User: The starting design is a nanobody: EVQLVESGGGLVQPGGSLTLSCAASGSSIRVLNMAWYRQAPGKKRELVAGISGAGLPVYMDSVKGRFTISRDNAKNSVYLQMNSLRAEDTAVYYCAAGVLRRGPGPRVEQYWGQGTLVTVSS
Its target is a DUF2501 domain-containing protein from Hyphomicrobiales: MSFLLKPFCALGALVSVLSAGPGALAQTQADQLAVAYQSGRNQLGILAYCNEKGHIGADVVEIQKKMLGLIPAPADKSGGDAAEAQGKKGTIAMMGITQDIETIAKAQNASAATYCKQIGDVVKQAGAALPK

Predicted structure:
Amino acid sequence: MSFLLKPFCALGALVSVLSAGPGALAQTQADQLAVAYQSGRNQLGILAYCNEKGHIGADVVEIQKKMLGLIPAPADKSGGDAAEAQGKKGTIAMMGITQDIETIAKAQNASAATYCKQIGDVVKQAGAALPK
Amino acid sequence: EVQLVESGGGLVQPGGSLTLSCAASGSSIRVLNMAWYRQAPGKKRELVAGISGAGLPVYMDSVKGRFTISRDNAKNSVYLQMNSLRAEDTAVYYCAAGVLRRGPGPRVEQYWGQGTLVTVSS
């Protein structure tokens, strides 16, 4: 058996996992969680915008809040607060892009009402599938 | 555990249209954010359009108004309708899925298809 594998690699793998793995994995997971959380918070804001405009009911907003409560929140929620505030103004913030829902709807020969209703229907459907 | 297969690429003239499809298997994409990326020769892979699990879309500026991303959860599929195609749209187009896992720690994983070539040439 290779002695390069022995000292390793078991002990060196623990060190390698710590130096290549645990710190990096923790940071990667925190980044991924923050992105998912912020995306969900932006969508909550968009639904609140849609409700304010009269396109959907407040029940849809409450369903989104419940679904967000089922995922772990990051320790720092300030990015989510900002994303939700953007959404309340009709600004979609996702995947590194910020775009106004009214502008997107116009460019696609649709209306914000159509997007609001479509999103609301999907959220209601997902909410009906949640455990009680 | 999501497998993604793109289709619909081909040769098209400038001003033409194509519809790309991304069929998912292995797991439902219903709750996943989905995206189309593209990679032109000698360039980095770039986001073209994204769509949330609830259907909220975003687009890069150069395709906004020309491309439409959509999803059909019943068919476990995502689409990219490309209109008013330009030579600069020539690239390999990739479907990507983000996964929010339940299990030891939530995480978002990104799954990729093999790509489909779109060539816009006169």
How does the nanobody sit, numbering each chain sequentially rather than by an antibody scheme?

Advisor: All structures and binding effects here are computed, not measured. CDR2 supplies much of the interface: L56 rests against target I46, I92 and I119, S52 hydrogen-bonds to target Q43, and the Y59 backbone bonds to target Q99. Binder N33, A35 and L47 gather around target M95, while CDR3 reaches target Q32, I71 and P72.

User: Will the target be bound less tightly after L56V/Y59W?

Advisor: Yes, far less tightly, by prediction. The starting design uses L56 to cover a hydrophobic patch and Y59 to lie against target I104 and Q108. The mutant cannot be placed reliably, so its contacts cannot show which change is responsible.

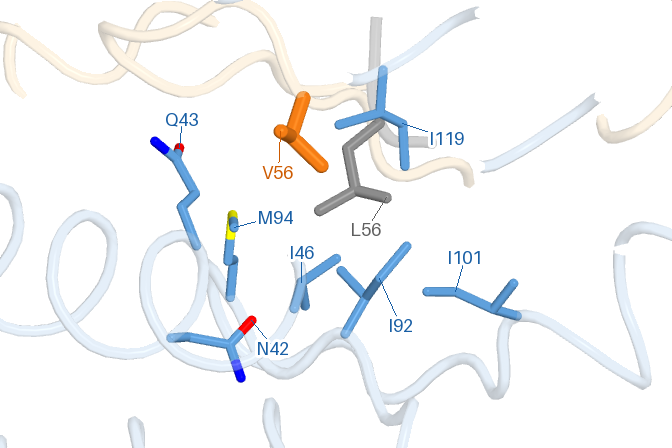
L56V near target I46, I92 and I119, with the old side chain gray, the new one orange and target residues blue. Each close-up shows one of several predicted models, with close polar atoms joined by dashes; the discussion ignores those that don't recur across predictions.

User: What happens to affinity with S52R/Y59R?

Advisor: Predicted affinity falls sharply. Binder R52 trades serine's hydrogen bond to target Q43 for bonds to target N42 and the A93 backbone. Binder R59 keeps the backbone bond to target Q99 but no longer lies against I104 and Q108. The pose shifts, and the new polar bonds apparently cannot repay the lost packing.

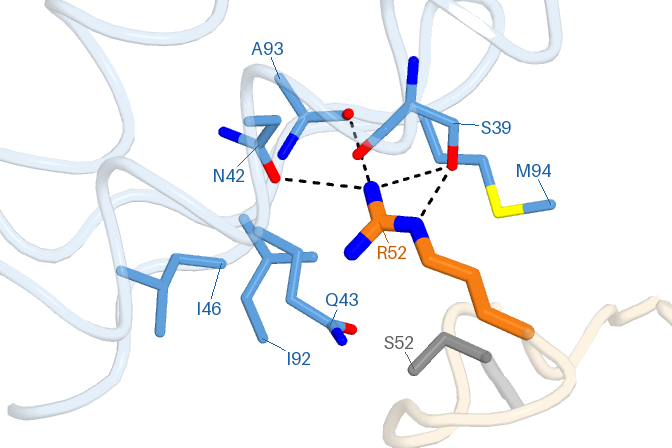
S52R beside target N42, Q43 and A93.

User: Is P57T/R107S tolerated without loss of affinity?

Advisor: Yes, and predicted affinity even improves, making this mutant the baseline. Where proline only rests on target Y115, T57 hydrogen-bonds to it through backbone and side chain. Proline has neither an amide hydrogen nor a hydroxyl, so this plausibly explains the gain. However, the pose also shifts and S107 drops arginine's faint contact with target Q29, so the credit is uncertain.

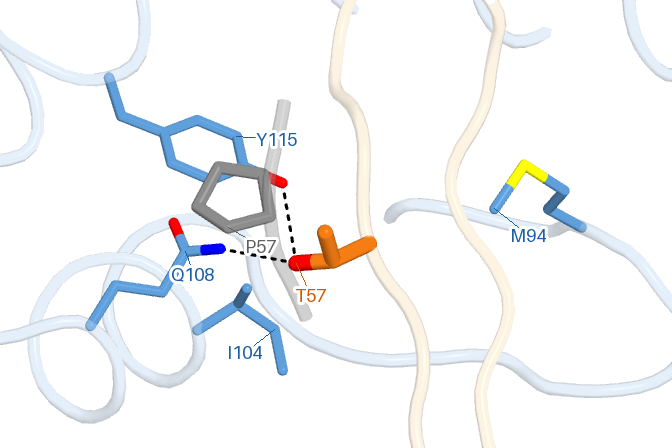
P57T beside target Y115 and Q108.

User: Would G55A/Y111T disrupt binding?

Advisor: Yes, modelled binding weakens, and the baseline stays. Binder G55 grazes target Y115 and I119, whereas A55 grazes Y115 and V122 in a shifted pose. Binder position 111 has no lasting contact either way. These contacts leave the loss unexplained.

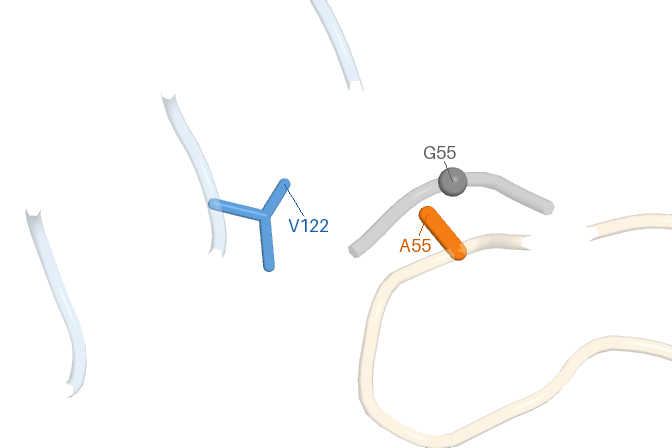
G55A near target V122.

User: Will A54S/Q110M loosen the hold on the target?

Advisor: Yes, the predicted hold is much looser. Binder A54 lightly meets target Q43 and a largely hydrophobic helix face including I119, V122 and V123. S54 bonds to Q43, the pose shifts, and M110 loses glutamine's slight contact with target Q32. A hydroxyl may suit that helix face poorly, though either change could be at fault.

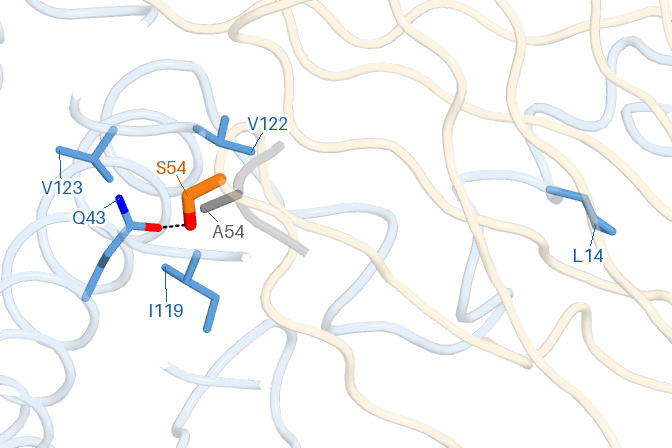
A54S among target Q43, I119, V122 and V123.

User: How does affinity respond to R30Q/R102Q?

Advisor: Computed affinity holds about steady, and the changes are not kept. Binder position 30 skims target A126 before and after, and position 102 makes no persistent contact. Neither arginine appears to contribute much.

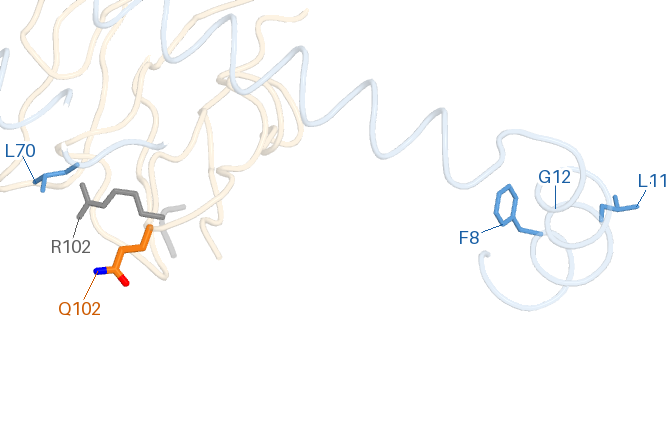
R102Q with target F8, L11 and L70.

User: Is N33H/Y59L tolerated?

Advisor: No, a large loss of affinity is predicted. Binder H33 still contacts target M95, while L59 keeps the backbone bond to target Q99 and meets I104. The pose shifts, but such similar contacts do not account for so large a drop.

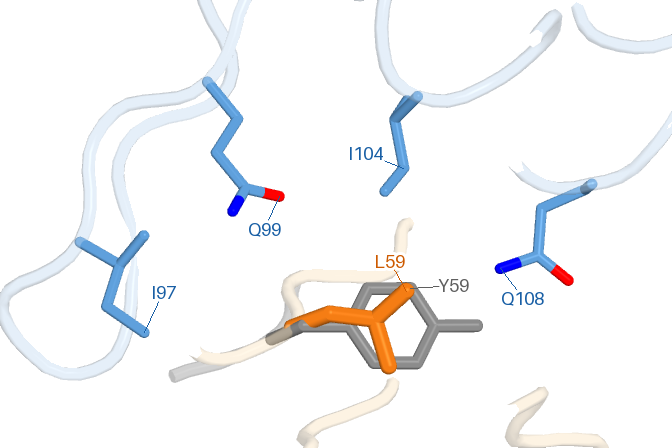
Y59L beside target Q99, I104 and Q108.

User: Would N33D/T57P disrupt binding?

Advisor: Yes, binding is expected to weaken. Restoring proline removes the hydrogen bonds to target Y115, which supports their value. But binder D33 also loosens its contact with target M95 and brings a charge near that nonpolar side chain, so both changes may matter.

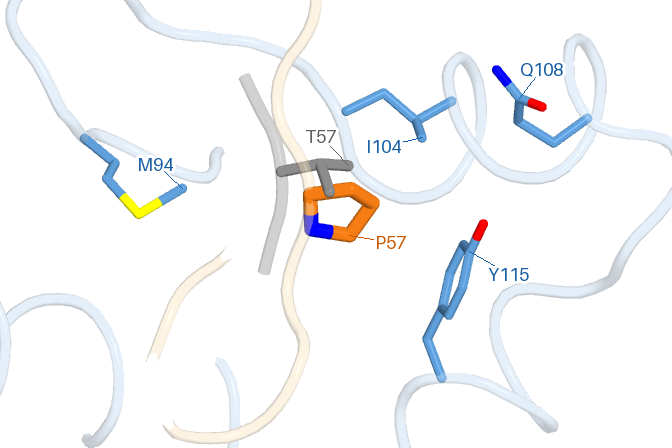
T57P beside target Y115 and Q108.

User: Will the target be bound less tightly after N33D/A54S?

Advisor: Yes, less tightly in the prediction, so the baseline still carries only P57T/R107S. This time D33 stays against target M95, and S54 again turns a light touch on target Q43 into a hydrogen bond as the pose shifts. One possible reading is that stripping water from these more polar groups costs more than the bond returns.

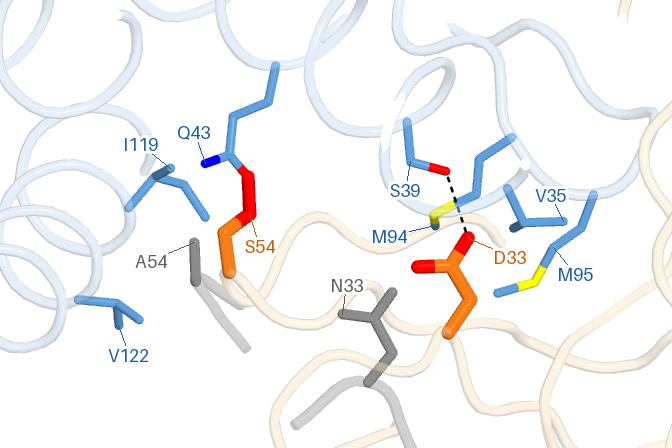
N33D/A54S near target S39, Q43 and M95.

User: What happens to affinity when R30I/L56A is introduced?

Advisor: Predicted affinity rises, and this mutant becomes the baseline. Binder A56 keeps target I92 but gives up leucine's contacts with Q43, I46 and I119. Binder position 30 goes from brushing target A126 to brushing L70. The pose shifts, bringing binder V58 onto target I92. A smaller side chain at 56 may let CDR2 settle better, although neither change is tested alone.

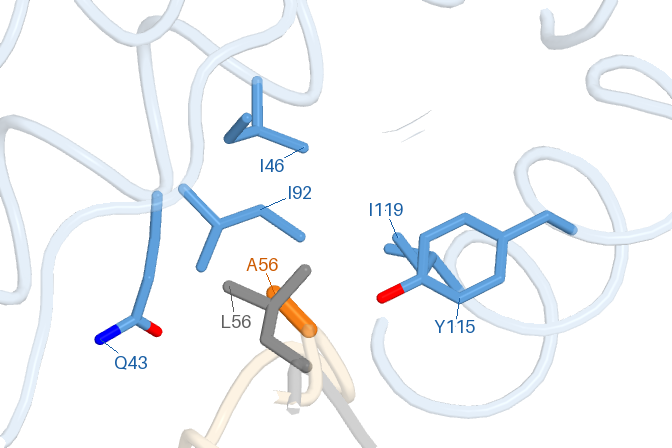
L56A among target Q43, I46, I92 and I119.

User: Can the binder take G53R/Q110W without losing affinity?

Advisor: Yes, and computed affinity improves, so both changes join the baseline. Binder G53 only skirts target Q43 and V122, whereas R53 lies against target A126 and hydrogen-bonds to its backbone. Binder Q110 hardly reaches target V15 and Q32, whereas W110 sits on target M95, and aromatic rings generally pair well with methionine. Binder I30 also gains target L130. Either change, or both, could supply the benefit.

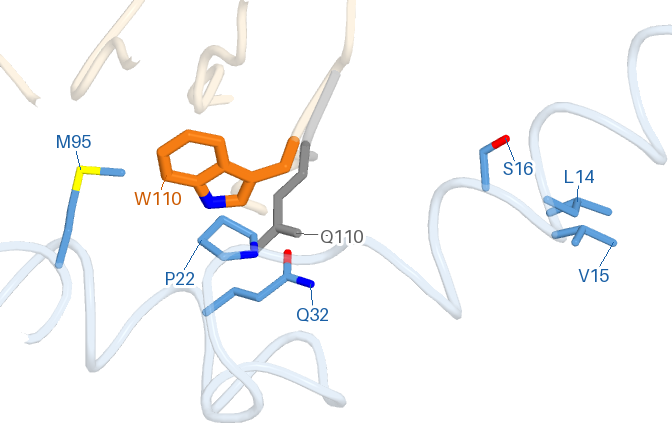
Q110W near target V15, Q32 and M95.

User: Would Y59R/S107D disturb binding?

Advisor: Yes, predicted binding is severely disrupted. In the baseline, Y59 hydrogen-bonds to target Q108 as well as Q99, and S107 nestles against target Q29. No trustworthy pose emerges for the mutant, so it is only a guess that the new charges fit these sites badly.

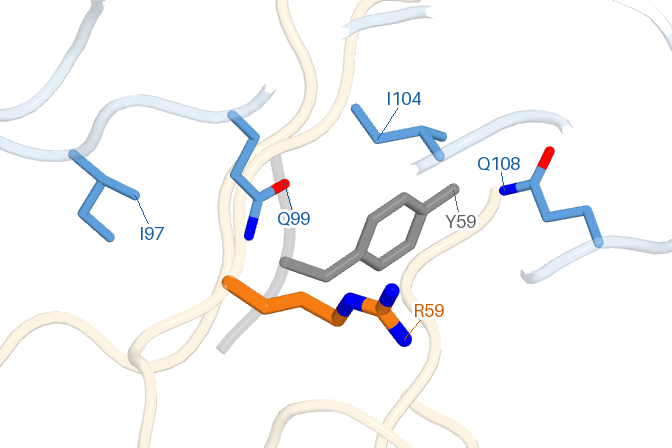
Y59R with target Q99, I104 and Q108.

User: Will Y59R/W110S make binding less tight?

Advisor: Yes, far less tight, as modelled. The nanobody adopts a different pose, in which R59 has no stable target contact and the bonds to target Q99 and Q108 are gone. Binder S110 merely grazes target A126, where tryptophan covers M95. The mutant probably removes anchors from CDR2 and CDR3 at once.

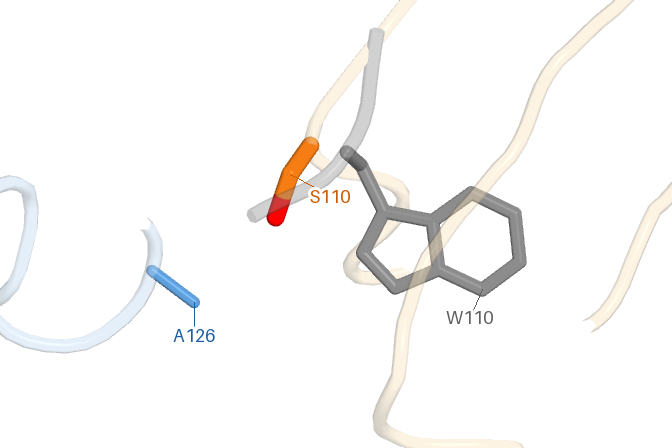
W110S near target A126, with the baseline binder laid onto the mutant's pose.

User: What does V108S/W110M do to affinity?

Advisor: Expected affinity drops steeply. Binder V108 leans on target Q32, but S108 only brushes T28, and M110 fails to keep tryptophan's contact with target M95. As the pose shifts, binder N33 loses its bond to target S39, and I30 moves from target L130 and P131 to Q125 and A126. Hydrophobicity alone may be insufficient at 110, though the lost valine could matter too.

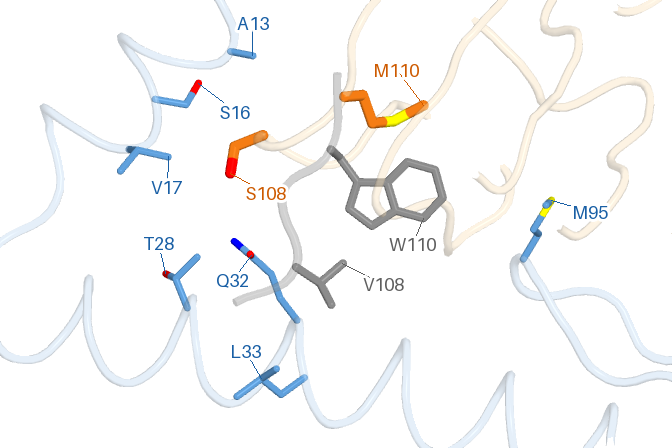
V108S/W110M near target T28, Q32 and M95.

User: Is S107A/E109Y tolerated without loss of affinity?

Advisor: No, predicted affinity is much lower, and the baseline stands. There, S107 contacts target Q29 and E109 just reaches target Q32. The mutant removes a hydroxyl and swaps a charge for a bulky ring, but without a dependable pose the cause stays open.

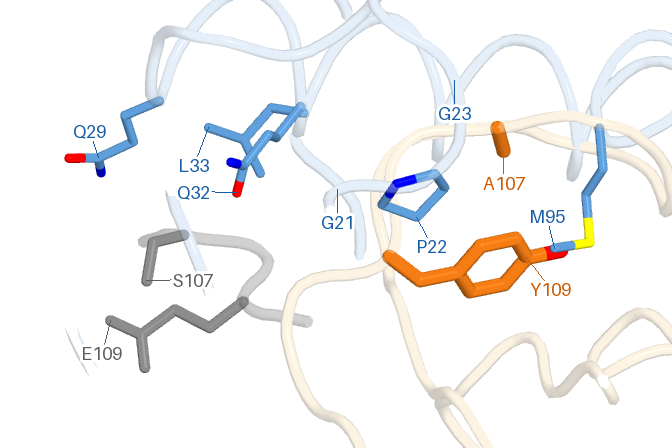
S107A/E109Y near target Q29 and Q32, with the mutant laid onto the baseline's pose.

User: Which design comes out best, and what does this target want from a binder?

Advisor: The best carries R30I/G53R/L56A/P57T/R107S/Q110W and is predicted to bind far better than the start: EVQLVESGGGLVQPGGSLTLSCAASGSSIIVLNMAWYRQAPGKKRELVAGISRAGATVYMDSVKGRFTISRDNAKNSVYLQMNSLRAEDTAVYYCAAGVLRRGPGPSVEWYWGQGTLVTVSS

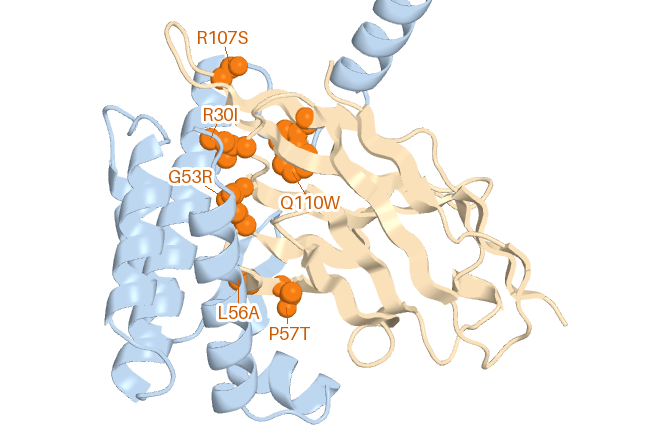
The final complex, with the target pale blue, the binder pale orange and side chains that differ from the start as orange spheres.

The predictions favor a binder that covers target I92, M94, M95 and I97 with mostly nonpolar side chains: small A56 and V58 from CDR2, plus A35, L47 and aromatic W110 around M95. Hydrogen bonds surround this patch, from binder N33 to target S39, T57 to target Y115, Y59 to target Q99 and Q108, and long R53 to the target A126 backbone. Binder I30 adds packing against target L130 and P131, while S107 and V108 meet target Q29 and Q32.

They disfavor replacing binder Y59, since every mutant that does so fares far worse. Proline at 57, serine at 54, aspartate or histidine at 33, serine or methionine at 110, and further changes at 107 to 109 also accompany predicted losses. Because the changes come in pairs, each single-position preference remains an inference, and an added hydrogen bond or a bigger side chain is no guarantee of better predicted binding.